The target was isochorismatase from Corynebacterium.

Target sequence: MIEQARIIGDIATITDTNPESLSADTVLADHGLDSLRLMTLVEDWRAAGVEIDYYEMFSLRTLGEWLEHLNVEQG

Starting antibody Fv, numbered sequentially along each chain: VH: EVQLVQSGGGLVQPGRSLRLSCTASGFTFSDHYMSWVRQAPGKGLEWVGFIDKKSKSYTTEYAASVKGRFTISRDDSKSIAYLQMNSLKTEDTAVYYCTRQSTGSDYWGQGTLVTVSS VL: DVVMTQSPLSLPVTPGEPASISCRSSQSSLDNNGNSIVDWYLQKPGQSPQLLIYLDSNRASGVPDRFSGSGSGTDFTLKISRVEAEDVGVYYCMQFLGGLRRTFGPGTKVDIK

This is the structural model for those sequences.
């Protein structure tokens, strides 16, 4: 189980942004989350035991979509 | 083991309709999106479209070449994906595959030949 | 529209020798920072396609280590370090586009001469 605070913090770290500037409407690609950074995050979370499908993650755009998707996949 | 078993192909005349079925077993069908890919005789692979899972509201997308004529649907209670093909053209002649793809693994049906000829 | 190309389209090989297949996308990913994600498939004669390499460079389960993938941006390469008779077939690259859309390359037919 990976908490939303860790997800937001990890995204902020890999994109070198302030976690407080991120909201559910944030379009992650516009805030520096490219495919390579996405793959890096997903690999880290999979290593922590979360079952994540890379292809589904690439179809998501906003932080809100990511959090909702990851909550469903962990539940 | 995961299996995708296809049925419903055959010879049809242009302008007619045909429905292909893809019966899944060996996994929780409702947890996975399903895709269709076709291959014209002697040609390469062409993506046709997909249908997403219930948690994604069963959304669909289609290749431009089939949009408006083909409809992908699914029945999770029976573990079946469908490809409804309307207004068939000779250029729709192909082997049609259903496939389930996820990170690092893929499963494909055996393929179903559809021949559209007068 | 994204167009995928492959080179060569036909590749006769001698068993035991290396082979290399190139794949190029006409555009980087439509919605990322210049990176594309490419998978590689093999369709052996009379069979359905099967995944070899996913996300540029990762081997699918059961794929021998003689297969490797690399690349970035719009240019990708599949290499076979030592071709075996069982490696004959058509090799396709596939770009995974946003919204779960896919575009396949035209294929490279690998055959033993």

All structures and binding changes here came from prediction, not laboratory measurement.

## Variant 1

Light-chain Asn32→Leu/Ile37→Glu, both in CDR-L1, scored below the starting design, which remained the incumbent. Asn32 had made no lasting contact, while Ile37 had rested against the target's Phe58. The variant could not be placed reliably, but a charge beside that aromatic ring was a plausible liability.

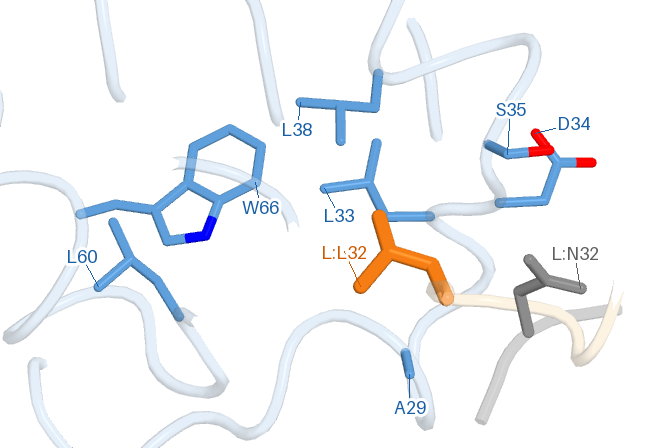
Light-chain Asn32→Leu near the target's Ala29, Asp34 and Ser35, with the old side chain gray, the new one orange and target residues blue. Each close-up shows one of several predicted models, with close polar atoms joined by dashes; the text counts only contacts that most of the models share.

## Variant 2

Heavy-chain Gln101→Met with light-chain Asn33→Asp was a better predicted binder and became the incumbent. Position 101, in CDR-H3, had no persistent target contact either way. In CDR-L1, Asp33 kept asparagine's contact with the target's Asp34 and added hydrogen bonds to the backbone and side chain of its Ser35. Carboxylates are good acceptors, which may explain the gain, though neither mutation was tested alone.

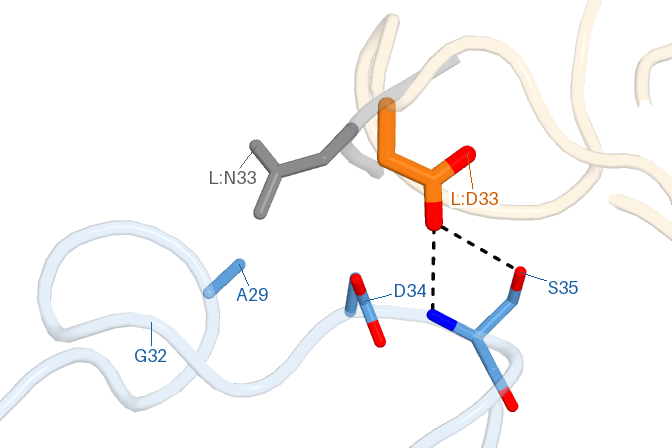
Light-chain Asn33→Asp beside the target's Asp34 and Ser35.

## Variant 3

Heavy-chain Thr103→Trp with light-chain Asp33→Phe was predicted to bind far more weakly. Thr103, in CDR-H3, had hydrogen-bonded to the target's Asp53 and the backbone of its Tyr54, while Asp33 had held the target's Ser35. No dependable binding geometry emerged, and the bulky rings probably disrupted sites suited to small polar groups.

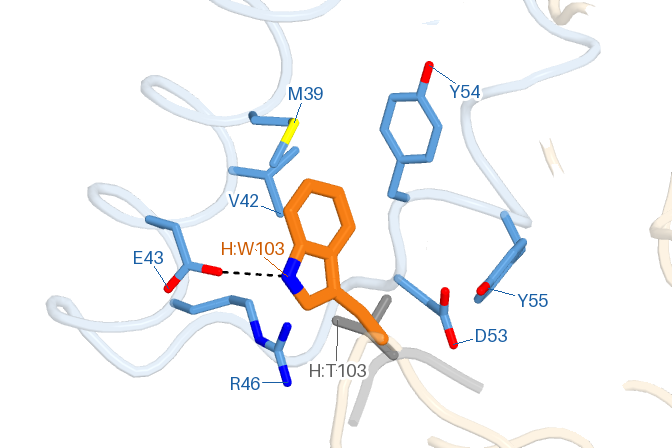
Heavy-chain Thr103→Trp among the target's Arg46, Asp53 and Tyr54.

## Variant 4

Light-chain Asp56→Asn/Arg102→Trp scored above the incumbent and replaced it. Position 56, in CDR-L2, made no regular contact before or after. In CDR-L3, Arg102 had only grazed the target's Tyr55, whereas tryptophan packed against it. The broad ring probably suited that tyrosine, although losing a negative charge near an acidic target could also have helped.

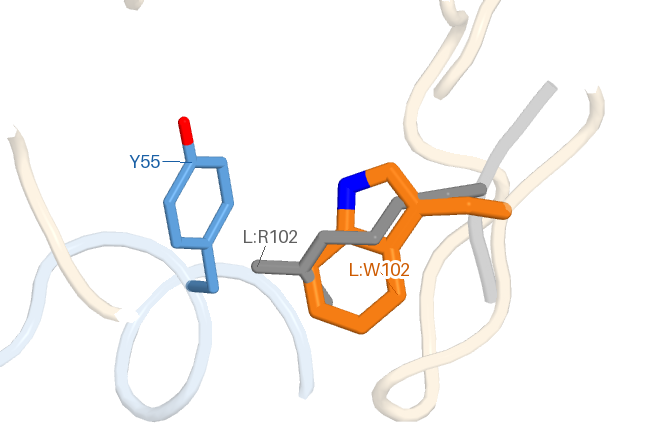
Light-chain Arg102→Trp beside the target's Tyr55.

## Variant 5

Heavy-chain Asp52→Asn with light-chain Asn32→Ser left predicted binding about the same, and the incumbent stayed. Asp52, in CDR-H2, had sat near the like charge of the target's Glu56, which asparagine merely brushed. Light-chain position 32 traded a faint contact with the target's Asp30 for one with Ala29. The apparent repulsion seemed to cost little.

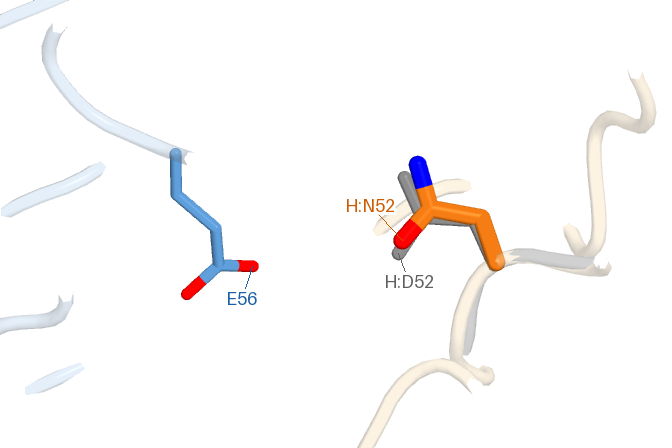
Heavy-chain Asp52→Asn near the target's Glu56.

## Variant 6

Heavy-chain His32→Tyr/Ser102→Leu was a poorer predicted binder. In CDR-H1, tyrosine hydrogen-bonded to the target's Glu51, where histidine had lacked a stable partner. In CDR-H3, leucine pressed against the target's Asp53, which serine had scarcely reached. Covering that carboxylate with a nonpolar group may have outweighed the new bond.

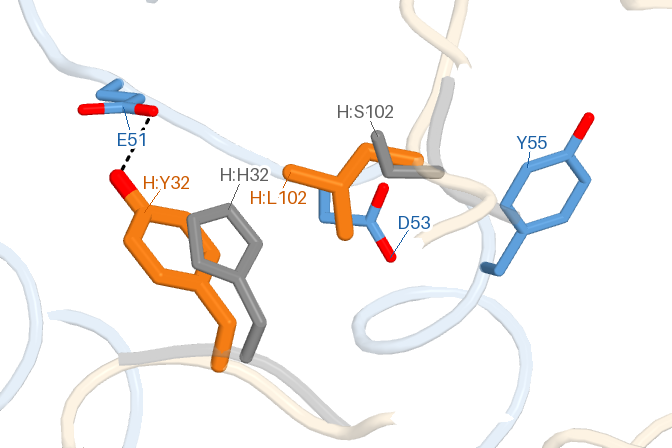
Heavy-chain His32→Tyr/Ser102→Leu near the target's Glu51, Asp53 and Tyr55.

## Variant 7

Heavy-chain His32→Tyr/Lys56→His was predicted to bind more tightly and became the incumbent. Tyr32 only skimmed the target's Glu51 this time. In CDR-H2, position 56 exchanged a hydrogen bond to the target's His69 for a slight touch on Glu56. These contacts did not explain the gain. Elsewhere, light-chain Asn56 and Asn58 settled against the target's Met39 and Glu43, respectively, suggesting an indirect effect.

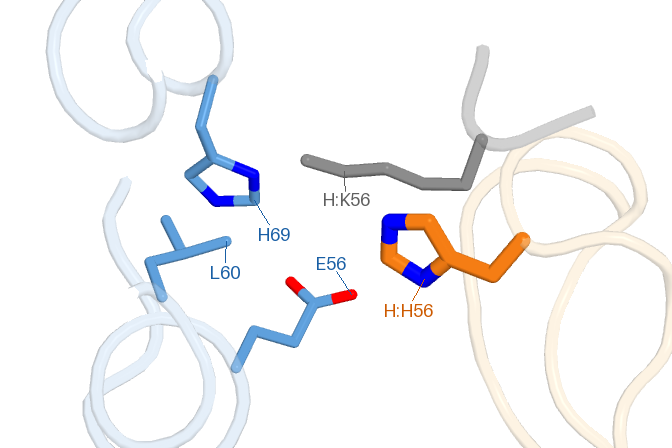
Heavy-chain Lys56→His near the target's Glu56, Leu60 and His69.

## Variant 8

Light-chain Leu55→Met/Gly98→Trp scored far below the incumbent. Leu55, in CDR-L2, had nestled against the target's Met39, Tyr54 and Tyr55; methionine lost Tyr55. In CDR-L3, Gly98 had lain at the edge of the target's Phe58, while tryptophan reached Ala29. The binder shifted, perhaps to accommodate the ring, and heavy-chain Tyr33 lost its hydrogen bond to the target's Asp53.

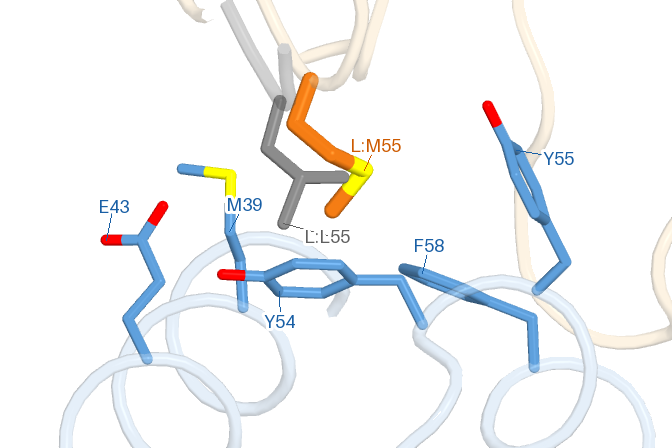
Light-chain Leu55→Met among the target's Met39, Tyr54 and Tyr55.

## Variant 9

Heavy-chain Ser102→Thr with light-chain Ile37→Leu was expected to be a much weaker binder. Threonine leaned on the target's Asp53, as leucine had earlier. Ile37 had spanned the target's Met39, Tyr54 and Phe58, but Leu37 retained only Phe58. This suggested that branching mattered alongside hydrophobicity, though crowding Asp53 may also have hurt.

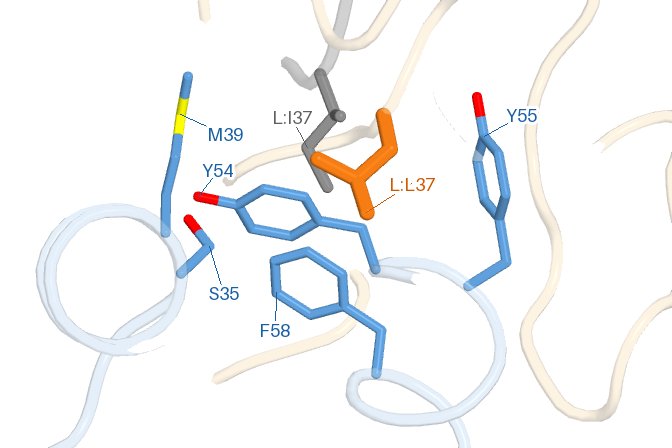
Light-chain Ile37→Leu near the target's Met39, Tyr54 and Phe58.

## Variant 10

Light-chain Leu55→Lys/Gly98→Glu was a far poorer predicted binder. The model found no trustworthy arrangement, so the new contacts were unknown. Leucine had filled the patch around the target's Met39, Tyr54 and Tyr55, and glycine had bordered its Phe58. Burying charges against these largely nonpolar surfaces would probably be costly.

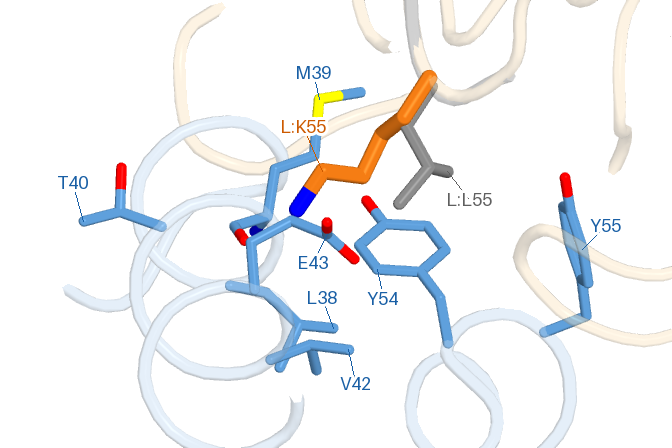
Light-chain Leu55→Lys, overlaid on the earlier design's pose, near the target's Met39, Tyr54 and Tyr55.

## Variant 11

Light-chain Asn56→Ile/Asn58→Ser, both in CDR-L2, was predicted to bind more weakly. The asparagines had lain against the target's Met39 and Glu43, respectively, and their replacements hardly reached them. Light-chain Tyr54 also lost its hydrogen bond to the target's Glu43. The loop apparently fitted this helix less closely, despite offering methionine a more hydrophobic partner.

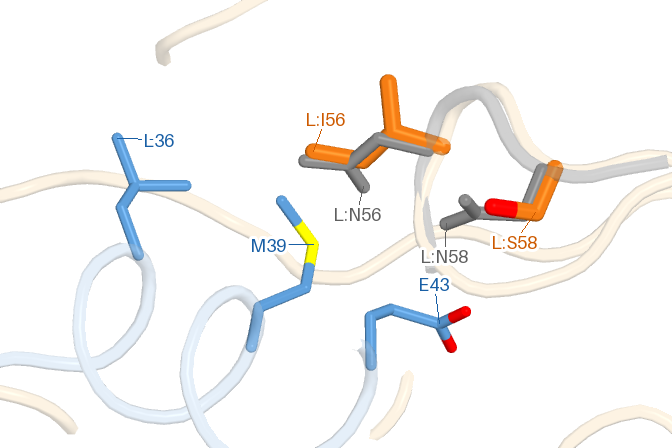
Light-chain Asn56→Ile/Asn58→Ser near the target's Leu36, Met39 and Glu43.

## Variant 12

Heavy-chain Tyr32→Leu with light-chain Leu55→Phe scored well below the incumbent. Leu32 gave up tyrosine's marginal contact with the target's Glu51. Phe55 kept the target's Met39 and reached Phe58, but lost both Tyr54 and Tyr55. Light-chain Ile37 also parted from the target's Met39, suggesting that the rigid ring disturbed neighboring packing.

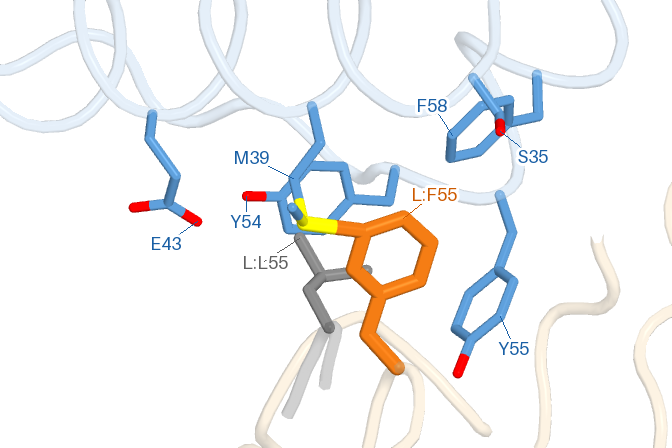
Light-chain Leu55→Phe among the target's Met39, Tyr54, Tyr55 and Phe58.

## Variant 13

Heavy-chain His56→Lys with light-chain Trp102→Arg, restoring two starting residues, was expected to be a weaker binder. Lysine regained its hydrogen bond to the target's His69, but arginine barely met the target's Tyr55, where tryptophan had packed. The result fitted a benefit from that aromatic contact, without separating the two mutations.

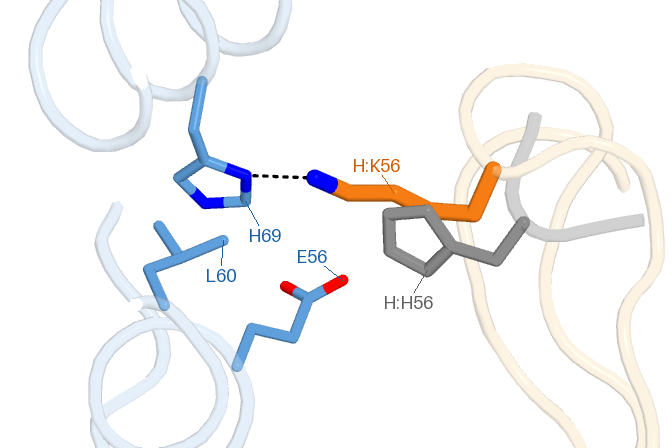
Heavy-chain His56→Lys near the target's Glu56, Leu60 and His69.

## Variant 14

Light-chain Asp31→Leu/Trp102→Leu was predicted to bind much more weakly. In CDR-L1, Leu31 kept aspartate's contact with the target's Phe58 and added Asp34 and Ser35, polar partners ill suited to leucine. Leu102 lost tryptophan's hold on the target's Tyr55, and heavy-chain Tyr33 let go of its Asp53. Hydrophobicity alone seemed unable to replace tryptophan's reach.

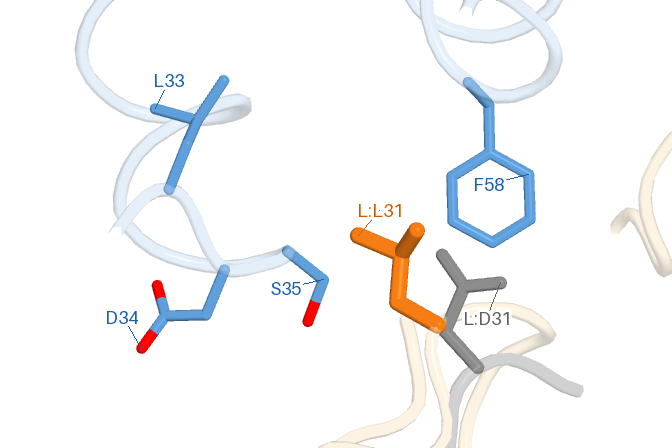
Light-chain Asp31→Leu beside the target's Asp34, Ser35 and Phe58.

## Variant 15

Light-chain Tyr54→Phe/Leu55→Tyr was a much poorer predicted binder. Light-chain Tyr54, a framework residue, had hydrogen-bonded to the target's Glu43 and Arg46; phenylalanine, lacking the hydroxyl, lost both and rested on the target's Tyr54. The new light-chain Tyr55 gained a backbone hydrogen bond to that same residue and kept the target's Met39, but lost the target's Tyr55. Either loss could have contributed.

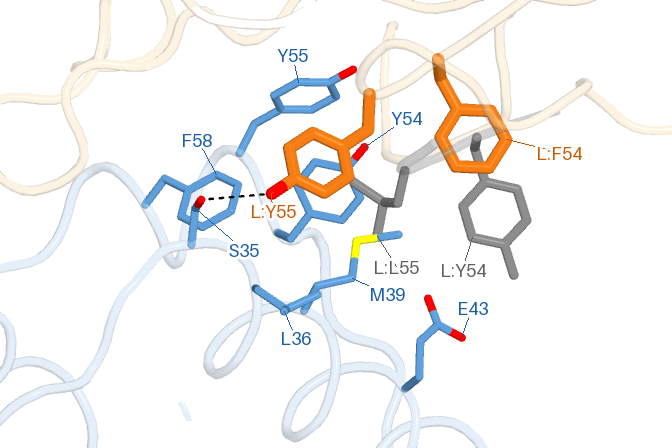
Light-chain Tyr54→Phe/Leu55→Tyr near the target's Met39, Glu43, Tyr54 and Tyr55.

## What the predictions favored

Variant 7 was the best overall, scoring far above the start with a confidently modelled interface. It carried heavy-chain His32→Tyr/Lys56→His/Gln101→Met and light-chain Asn33→Asp/Asp56→Asn/Arg102→Trp.

Final sequence: VH: EVQLVQSGGGLVQPGRSLRLSCTASGFTFSDYYMSWVRQAPGKGLEWVGFIDKKSHSYTTEYAASVKGRFTISRDDSKSIAYLQMNSLKTEDTAVYYCTRMSTGSDYWGQGTLVTVSS VL: DVVMTQSPLSLPVTPGEPASISCRSSQSSLDNDGNSIVDWYLQKPGQSPQLLIYLNSNRASGVPDRFSGSGSGTDFTLKISRVEAEDVGVYYCMQFLGGLRWTFGPGTKVDIK

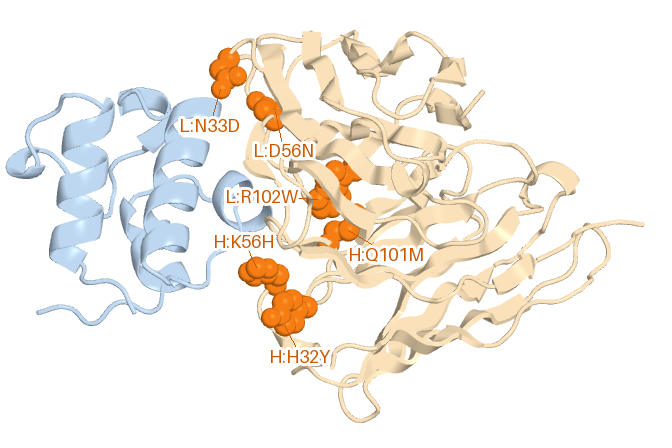
The final complex, with the target pale blue, the binder pale orange and side chains that differ from the start as orange spheres.

Because mutations came in pairs, individual preferences remained inferences. The predictions favored closely fitted hydrophobic side chains against the target's Met39, Tyr54, Tyr55 and Phe58: light-chain Ile37 and Leu55, supported by aromatic Phe96 and Trp102. Light-chain Asp39 supplied an acceptor for the target's Tyr55.

Around this core, they favored polar partners: light-chain Asp33 for the target's Ser35, light-chain Tyr54 for its Glu43 and Arg46, and heavy-chain Tyr33 and Thr103 for its Asp53. Heavy-chain Lys53 provided a positive charge for the target's Glu56, and light-chain Asn56 and Asn58 lined the helix bearing its Met39 and Glu43.

The predictions argued against placing charges on the hydrophobic core, reshaping light-chain Ile37 or Leu55, enlarging light-chain Gly98 or heavy-chain Ser102, and trading hydrogen-bonding side chains for bulky rings.